# Nanobody mutations against a bacterial toxin 47 domain

The target was a bacterial toxin 47 domain-containing protein from Gammaproteobacteria, possibly one domain of a longer chain. Its binding site combined helix, strand and loop surfaces.

Target sequence: MYLSENSNSKIDGVINETLSGKKNFTSSTTLTSDEALAAGLKFLGAGYKEIGKPGSGVYHSADGTKEFRIDSGSIGGAHAPGVPHVHFGVKNPETGKYISNNHVPYED

Starting nanobody (VHH): EVQLVESGGGLVQTGDSLRLSCAASGSIRSFASMAWFRQAPGKQRELVARVILVVTTEYADFAKVRFTISRDTAKQTVYLQMSSLRPEDTAVYYCAVLGGSGDYWGQGTQVTVSS

A model of the two together, with the target as the first chain:
């Protein structure tokens, strides 16, 4: 997977805004599918696992505090974008609730 | 509609190697997981190995040392290289594409390992 310096800057930006964000929001950054994949892998780190059934598209970091989720369509609600997007989440490990849930559009 | 065709199964002896292939017809999403499962008679189907997020491989404990999964994205094909085969590896091996717009399964290919 080839990524430019611009792509890497966008990826780091999405990760940083997720780590500092609050609850539900939508990124102003649109990634390509390759960039979204790279961002997800970087955010999750080593030892991540797919949660639930194989093919769920929900991935948690080894310590369970970070979530990357792939969504192929629009999700209802006022905060969800109406386009294909992925989710980057930070979860409270004691309650399982989102501290941050970033909706990041992607395009090919 | 996605269709999966497994090939490469057969009868081999303990210690042999075997390479399974699975080609998808129709378009699959790049994020979709491609996996190999196996099912021995009277047992539940179990994960052998999978490729998730295009680049990350995961293996069942029994497969970690002896099996290698790989993916050719351009050909929409996943492979399972099996080495040091044992009689307990005897099973029908199924290819799967999981996630995206649905789950798709192949019809399976028989692998039989004799003593």
């Amino acid at each position: 997977m080839y990524l430019s310096e611009n792509s890497n800057s966008k990826i780091d930006g999405v990760i940083n805004e997720t780590l500092s964000g609050k609850k539900n929001f939508t990124s102003s950054t649109t990634l390509t599918s390759d960039e979204a994949l790279a961002a997800g892998l970087k955010f999750l780190g080593a030892g991540y696992k797919e949660i639930g059934k194989p093919g769920s598209g929900v991935y948690h970091s080894a310590d369970g505090t970070k979530e990357f989720r792939i969504d192929s369509g629009s999700i209802g609600g006022a905060h969800a974008p109406g386009v294909p997007h992925v989710h980057f989440g930070v979860k409270n490990p004691e309650t399982g609730k989102y501290i941050s849930n970033n909706h990041v559009p992607y395009e090919d | 509609e996605v269709q999966l065709v497994e090939s490469g199964g057969g009868l081999v002896q303990t210690g042999d190697s075997l390479r399974l292939s699975c080609a998808a017809s129709g378009s699959i999403r790049s994020f979709a997981s491609m996996a190999w499962f196996r099912q021995a008679p009277g047992k539940q189907r179990e994960l052998v190995a999978r490729v998730i997020l295009v680049v990350t491989t995961e293996y069942a404990d029994f497969a970690k040392v002896r099996f290698t999964i790989s993916r050719d994205t351009a050909k929409q094909t996943v492979y399972l290289q099996m080495s040091s085969l044992r009689p307990e590896d005897t099973a029908v091996y199924y290819c799967a594409v999981l996630g995206g717009s649905g789950d798709y399964w192949g019809q399976g290919t028989q692998v039989t390992v004799s003593s």

Numbering is sequential along each chain, with no antibody scheme, and residues belong to the binder unless marked as the target's. All structures and binding effects were computational predictions, with no experimental measurement behind them.

At the start, CDR1 placed F31 against target S33, I70 and Y106, while R29 hydrogen-bonded to target Y106. In CDR2, R50 formed a salt bridge with target E50, T56 hydrogen-bonded to target Y48, and residues 52 to 55 covered target L37, L41, Y48 and Y59. In CDR3, L98 rested on target P54.

A script chose the mutations. Each trial was built on and compared with the reference, the best design up to that point.

## Trial 1: L53->Y + L98->R

Predicted binding strength for L53->Y + L98->R was lower than for the reference, so both were dropped. L53 had nestled among target L37, L41, Y48 and Y59, and L98 against target P54. The variant could not be placed reliably. A bulkier ring or a new charge may have suited these nonpolar contacts poorly.

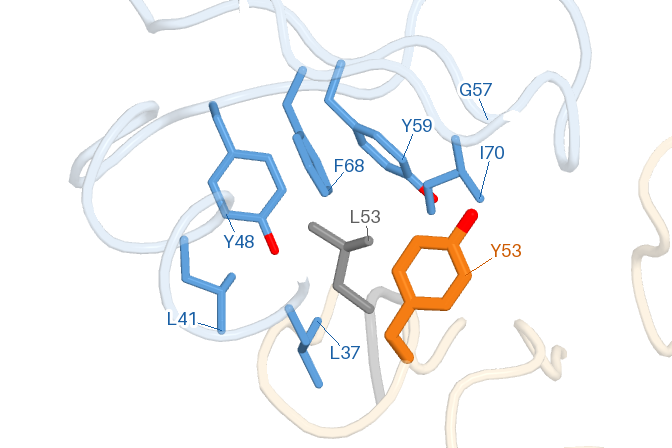
L53->Y on the reference pose near target L37, L41, Y48 and Y59, with the old side chain gray, the new one orange and target residues blue. Dashes in these pictures mark polar contacts in a single prediction; the text counts only contacts that most of the models share.

## Trial 2: R29->W + S33->Q + V54->A + G100->D

R29->W + S33->Q + V54->A + G100->D rendered the binder far more potent in the prediction, and the variant became the reference. In CDR1, W29 traded the hydrogen bond to target Y106 for packing on target I70, Q33 reached target E50 with a hydrogen bond that serine had not made, and F31 gained target L37. The smaller A54 only grazed that leucine.

G100 had made no lasting contact. D100 lay against target S56, D71 and S72, bonded backbone to backbone with target G55, and hydrogen-bonded to target S72, including its backbone. These bonds plausibly offset the like charge of target D71, although no single mutation could be credited.

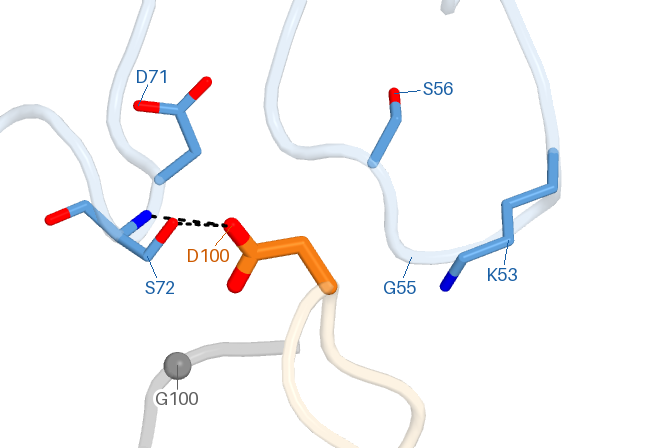
G100->D near target G55, S56, D71 and S72, with the old binder laid onto the new pose.

## Trial 3: T56->I + L98->M

For this binder, T56->I + L98->M was predicted to hinder binding and was not kept. Lacking a hydroxyl, I56 lost the hydrogen bond to target Y48 and only brushed it. M98 still covered target P54, but R50 stopped packing there and V55 left target L41. The cost may have been spread over these losses.

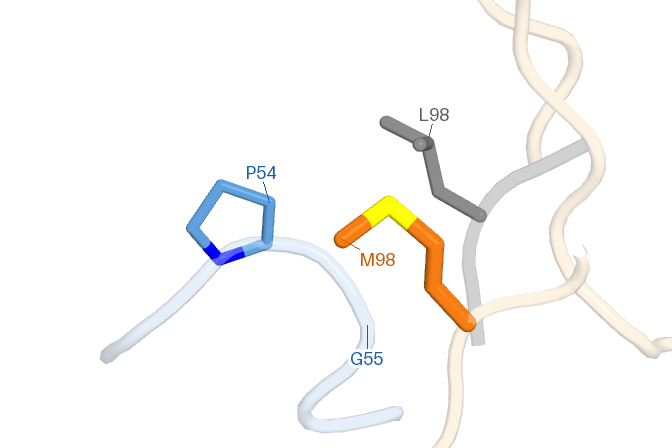
L98->M beside target P54 and G55.

## Trial 4: A54->R + G99->T + D100->L + S101->G

With A54->R + G99->T + D100->L + S101->G, the target was expected to be held far more weakly, and the reference stood. No dependable pose emerged. The mutations put a charge near hydrophobic target L37 and rewrote the CDR3 stretch that had bonded to target K53, G55 and S72, including a backbone bond from G99. Either change could have contributed.

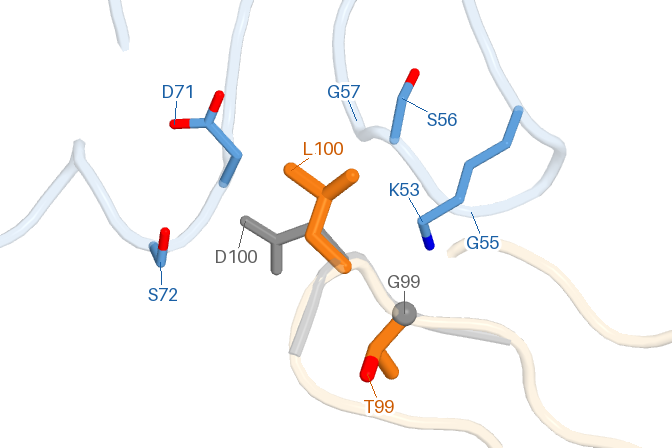
D100->L and G99->T on the reference pose near target K53, G55, D71 and S72.

## Trial 5: W29->R

Computed binding strength for W29->R was far lower than for the reference, so tryptophan stayed. Its ring had packed on target I70, and restoring the original arginine left the pose uncertain. This lone mutation showed that W29 mattered in this design, probably because a broad aromatic surface covers isoleucine better than a flexible, charged chain.

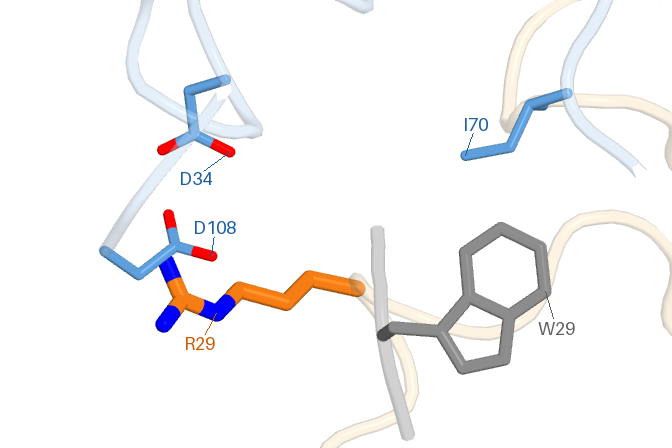
W29->R on the reference pose near target D34, I70 and D108.

## Trial 6: F31->H + Q33->W + R50->Y + L98->N

F31->H + Q33->W + R50->Y + L98->N made the modelled binder far less potent and was discarded. No convincing complex formed. F31 had sat among target S33, A36, L37, I70 and V86, and L98 on target P54, and both became more polar. Target E50 also lost its glutamine and arginine partners, so several causes were plausible.

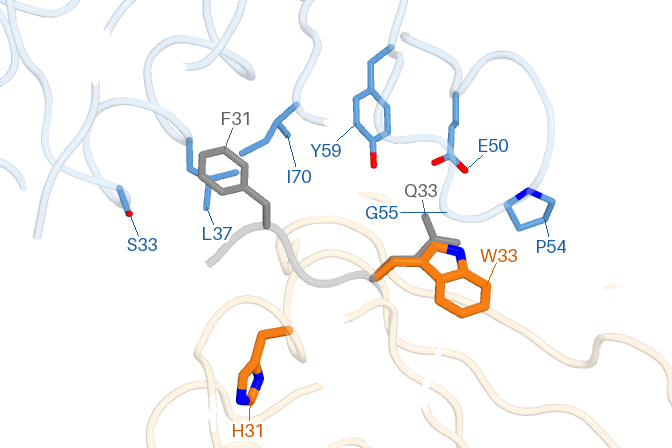
F31->H and Q33->W on the reference pose near target L37, E50, Y59 and I70.

## Trial 7: L98->I

L98->I hindered predicted binding, and leucine was retained. Where L98 had packed on target P54, I98 only skimmed target P54 and G55. The two side chains are equal in size, so shape was the likely cause: isoleucine branches nearer the backbone and presents less bulk at its tip.

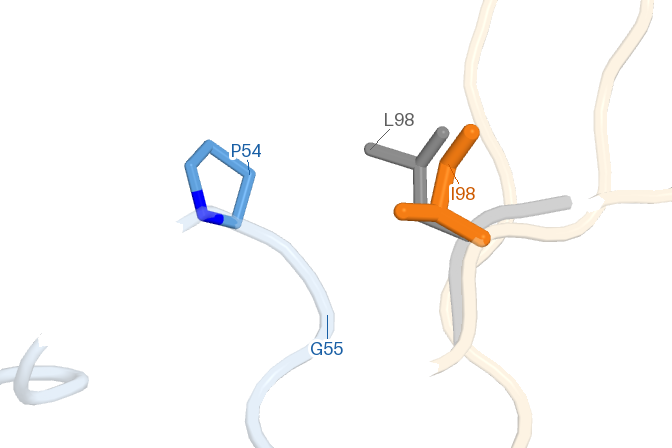
L98->I beside target P54 and G55.

## Trial 8: L53->M + T56->M + D100->Y + S101->N

Under L53->M + T56->M + D100->Y + S101->N, the computed hold on the target was far weaker, and none was adopted. The pose shifted. M53 kept only target L37 from a pocket that had included target L41, Y48, Y59 and F68. M56 packed on target L41 and Y48 without a hydrogen bond. Y100 lost the aspartate's bonds and just grazed target S72, which N101 no longer touched. With the binder displaced, these losses could not be blamed on individual side chains.

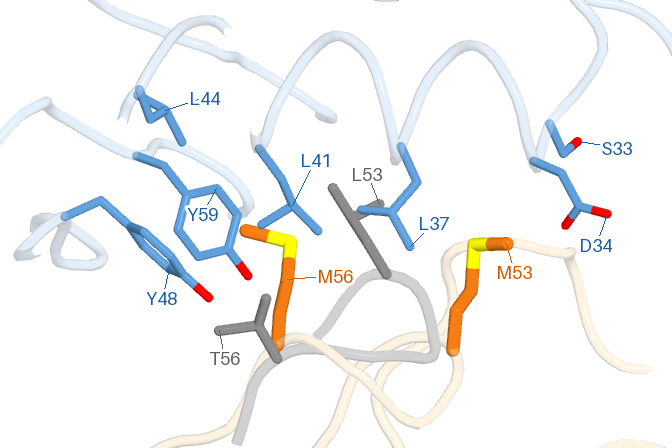
L53->M and T56->M near target L37, L41, Y48 and Y59, with the old binder laid onto the new pose.

## Trial 9: D100->L + S101->A

Predicted binding strength for D100->L + S101->A was about level with the reference, which stayed in place. L100 gave up the hydrogen bonds to target G55 and S72 and packed on target I70, D71 and I75. A101 lost only a faint touch on target S72. New hydrophobic contact and relief from charge repulsion may have balanced the missing bonds.

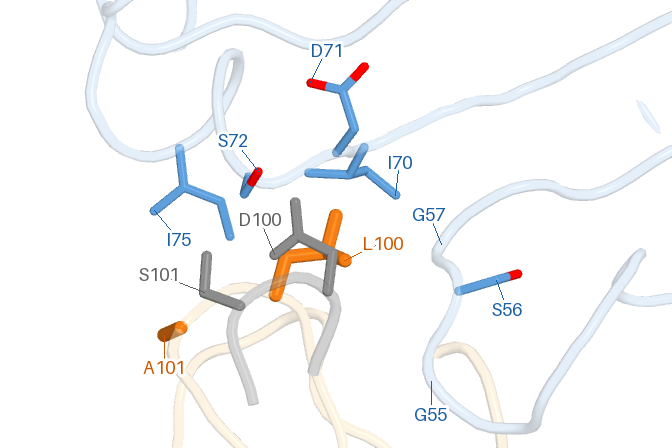
D100->L and S101->A near target I70, D71, S72 and I75, with the old binder laid onto the new pose.

## Trial 10: A54->P + V55->K + L98->A + D100->Q

A54->P + V55->K + L98->A + D100->Q left the binder far less potent in the model and was rejected. Its placement was unreliable. Proline could have strained CDR2, lysine put a charge where valine had met target L41, alanine offered little to target P54, and glutamine changed the residue bonded to target S72. Their effects could not be separated.

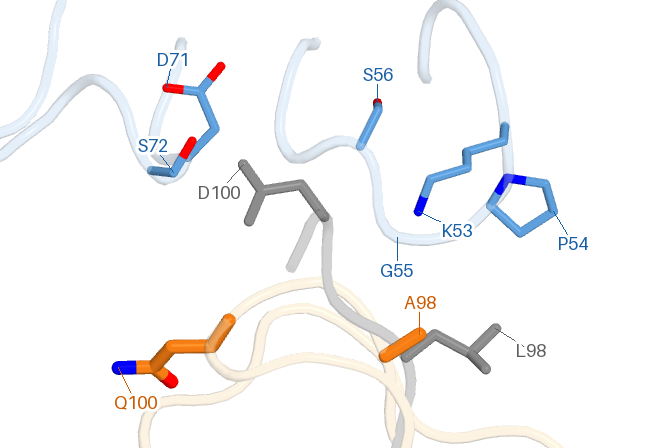
D100->Q and L98->A on the reference pose near target P54, G55, D71 and S72.

## Trial 11: F31->S + V55->I

In the prediction, F31->S + V55->I hindered binding, so the reference was unchanged. I55 packed on target L41 as valine had. S31, however, only brushed target L37 and I70 and no longer reached target S33, A36 or V86. The vacated ring space was the likelier cause, though it was not tested alone.

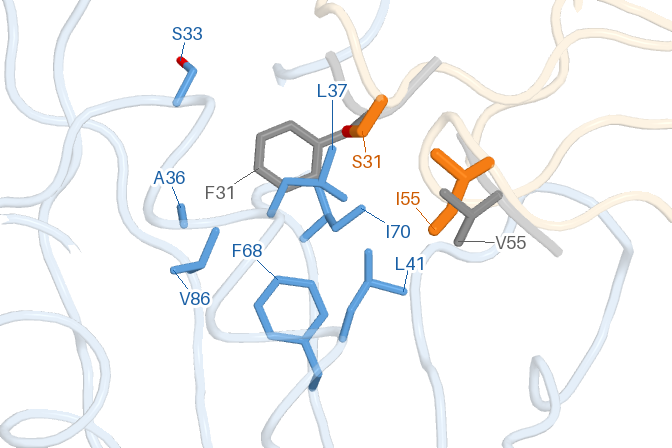
F31->S and V55->I near target A36, L37, L41, I70 and V86.

## Trial 12: T56->N

With T56->N, the target was predicted to be held far more weakly, and threonine stayed. T56 had both packed on and hydrogen-bonded to target Y48, whereas N56 scarcely met it. Polarity alone was not enough, and the amide may have been a poor substitute for a compact, branched side chain.

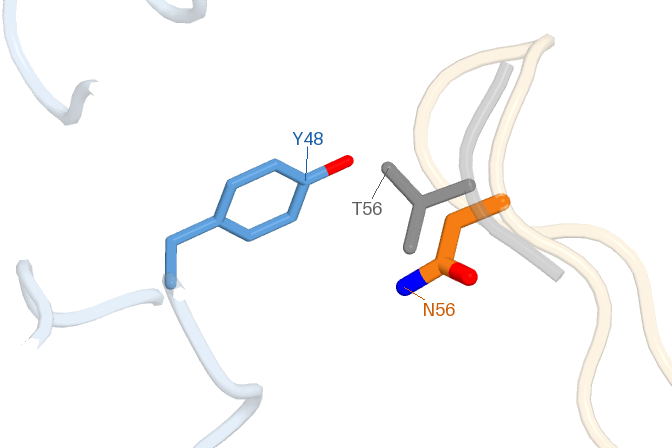
T56->N beside target Y48.

## Trial 13: S30->A + G99->R

Modelled binding strength for S30->A + G99->R was higher than for the reference, and both were carried forward. A30 gave up serine's hydrogen bond to target D34, R99 kept glycine's backbone bond to target K53, and W29 gained packing on target I75. The mutated residues added no contact themselves, so the gain was not clearly explained, though CDR1 may have settled more closely.

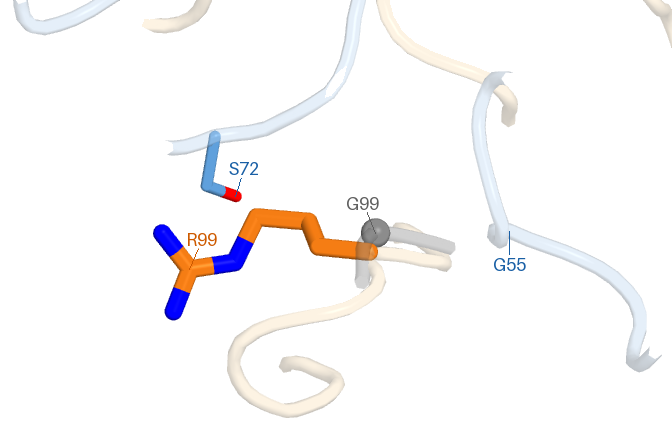
G99->R near target G55 and S72.

## Trial 14: Q33->F + L53->M + L98->M + D100->V

Q33->F + L53->M + L98->M + D100->V rendered the binder far less potent by prediction and was set aside. No trustworthy pose was found. Phenylalanine could not replace the Q33 hydrogen bond to target E50, nor valine the polar side chain facing target S72. The methionines also altered residues that had packed on the target L37 pocket and target P54, leaving the cause unresolved.

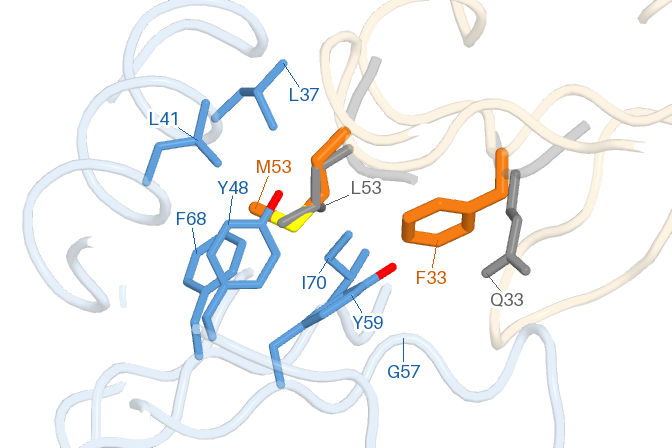
L53->M and Q33->F, with target L37, L41, Y48 and Y59 drawn.

## Trial 15: I52->L

For this binder, I52->L was computed to be roughly binding-neutral and was not adopted. I52 had packed on target Y59, while L52 lightly touched target Y48, E50 and Y59. Broader, looser contact apparently served about as well.

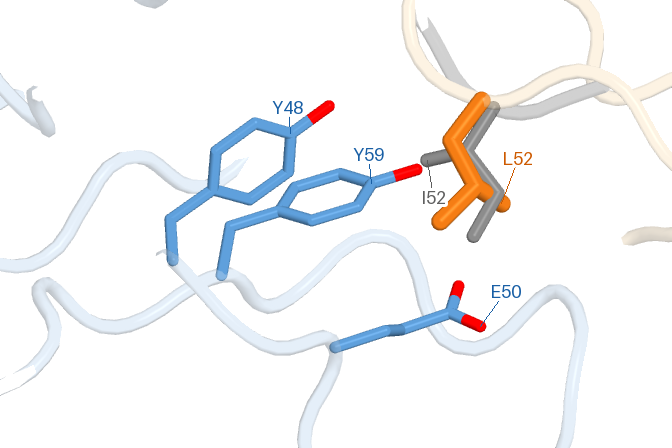
I52->L near target Y48, E50 and Y59.

## Trial 16: M34->L + I52->L + L53->M + T57->I

With M34->L + I52->L + L53->M + T57->I, a tighter hold on the target was predicted, and this became the reference. M53 kept leucine's contacts with target L37, L41, Y48, Y59 and F68 and added target G40, perhaps through its longer, flexible chain. L52 made the same light contacts as in trial 15. Positions 34 and 57 had no stable target contact before or after, but could have shaped the loops. Methionine at 53 had also appeared in two poorer combinations, so its own contribution remained uncertain.

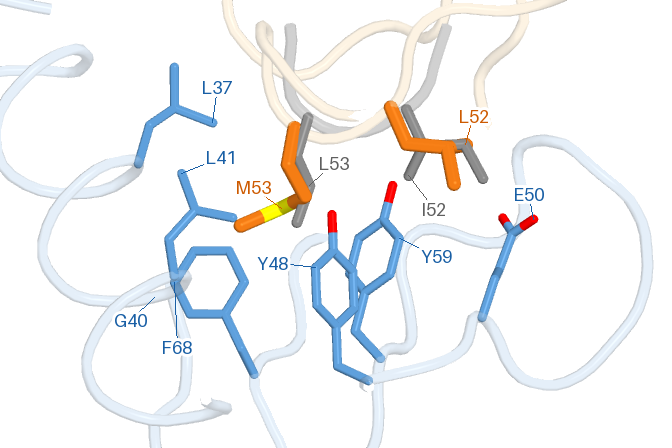
L53->M and I52->L near target L37, G40, L41, Y48 and Y59.

## Trial 17: A30->S + M53->L + L98->I + D100->L

Expected binding strength for A30->S + M53->L + L98->I + D100->L was far lower than for the reference, and all were dropped. S30 added only a faint touch on target D34, and L53 lost target G40 and F68. I98 slipped off target P54, echoing trial 7. L100 lost the aspartate's hydrogen bonds and merely grazed target I70 and S72, without the packing that may have compensated in trial 9.

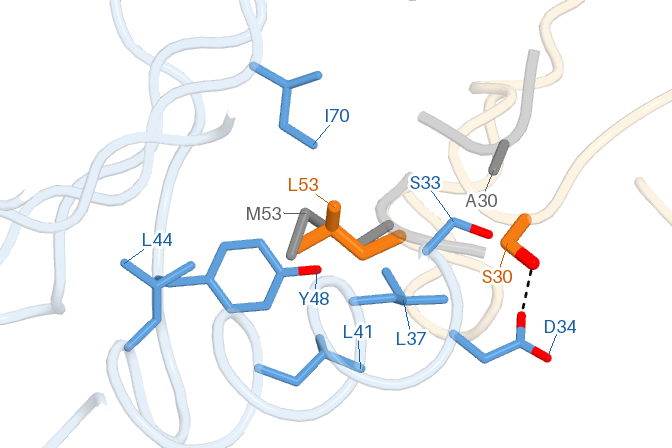
M53->L and A30->S near target S33, D34, L37, L41 and Y48.

## Trial 18: T56->V

T56->V made the binder more potent in the prediction and was kept. Valine preserved threonine's shape without its hydroxyl, and V56 had no stable contact with target Y48 or any other target residue. M53 left target G40, L41 and Y48, while L52 gained packing on target L37 and Y59, and A30 on target Y106. The benefit seemed to come from a resettled interface, and the hydrogen bond to target Y48 proved dispensable in this background.

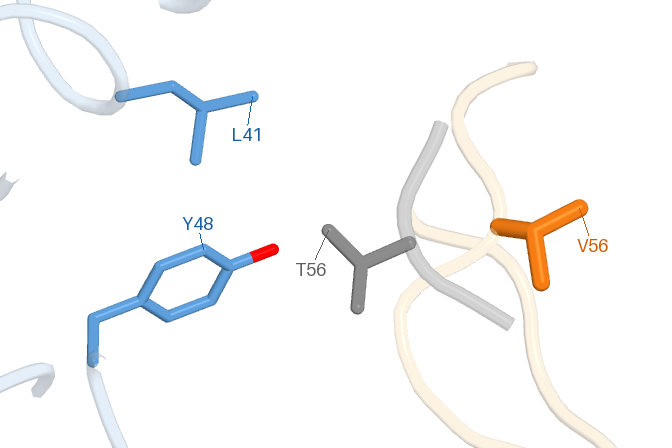
T56->V near target L41 and Y48.

## The resulting design

The trial 18 variant was the best overall, with a confidently modelled interface and far better predicted binding than the start. It carried R29->W + S30->A + S33->Q + M34->L + I52->L + L53->M + V54->A + T56->V + T57->I + G99->R + G100->D.

Final sequence: EVQLVESGGGLVQTGDSLRLSCAASGSIWAFAQLAWFRQAPGKQRELVARVLMAVVIEYADFAKVRFTISRDTAKQTVYLQMSSLRPEDTAVYYCAVLRDSGDYWGQGTQVTVSS

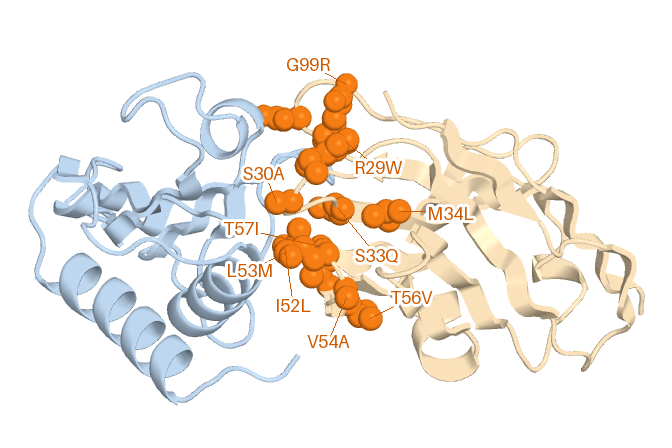
The whole final complex, with the target pale blue, the binder pale orange and side chains that differ from the start as orange spheres.

## What the target wants from a binder

The predictions favored hydrophobic cover around target L37 and I70. In the final model, F31 contacted target S33, A36, L37, I70, I75, V86 and Y106, with A30 also on target Y106. L52, M53 and V55 all met target L37, extending respectively to target Y59 and I70, target S33 and D34, and target L41. Aromatic side chains were favored at 31 and 29, although W29 was not among the final model's contacts.

Polar partners suited the target's loops. Q33 hydrogen-bonded to target E50 and Y59, and R50 formed a salt bridge with target E50. Target K53 took a backbone bond from R99 and a salt bridge from the unmutated D103. D100 bonded to target G55 and S72, and leucine matched it only in a variant where it found packing instead. Target P54 was best covered by leucine at 98, and position 56 favored a small branched residue, ultimately valine.

The predictions argued most directly against arginine at 29, isoleucine at 98 and asparagine at 56, each tested alone. Combined mutations also cautioned, less conclusively, against shrinking F31, putting charges on the hydrophobic tip of CDR2, or removing the partners of target E50.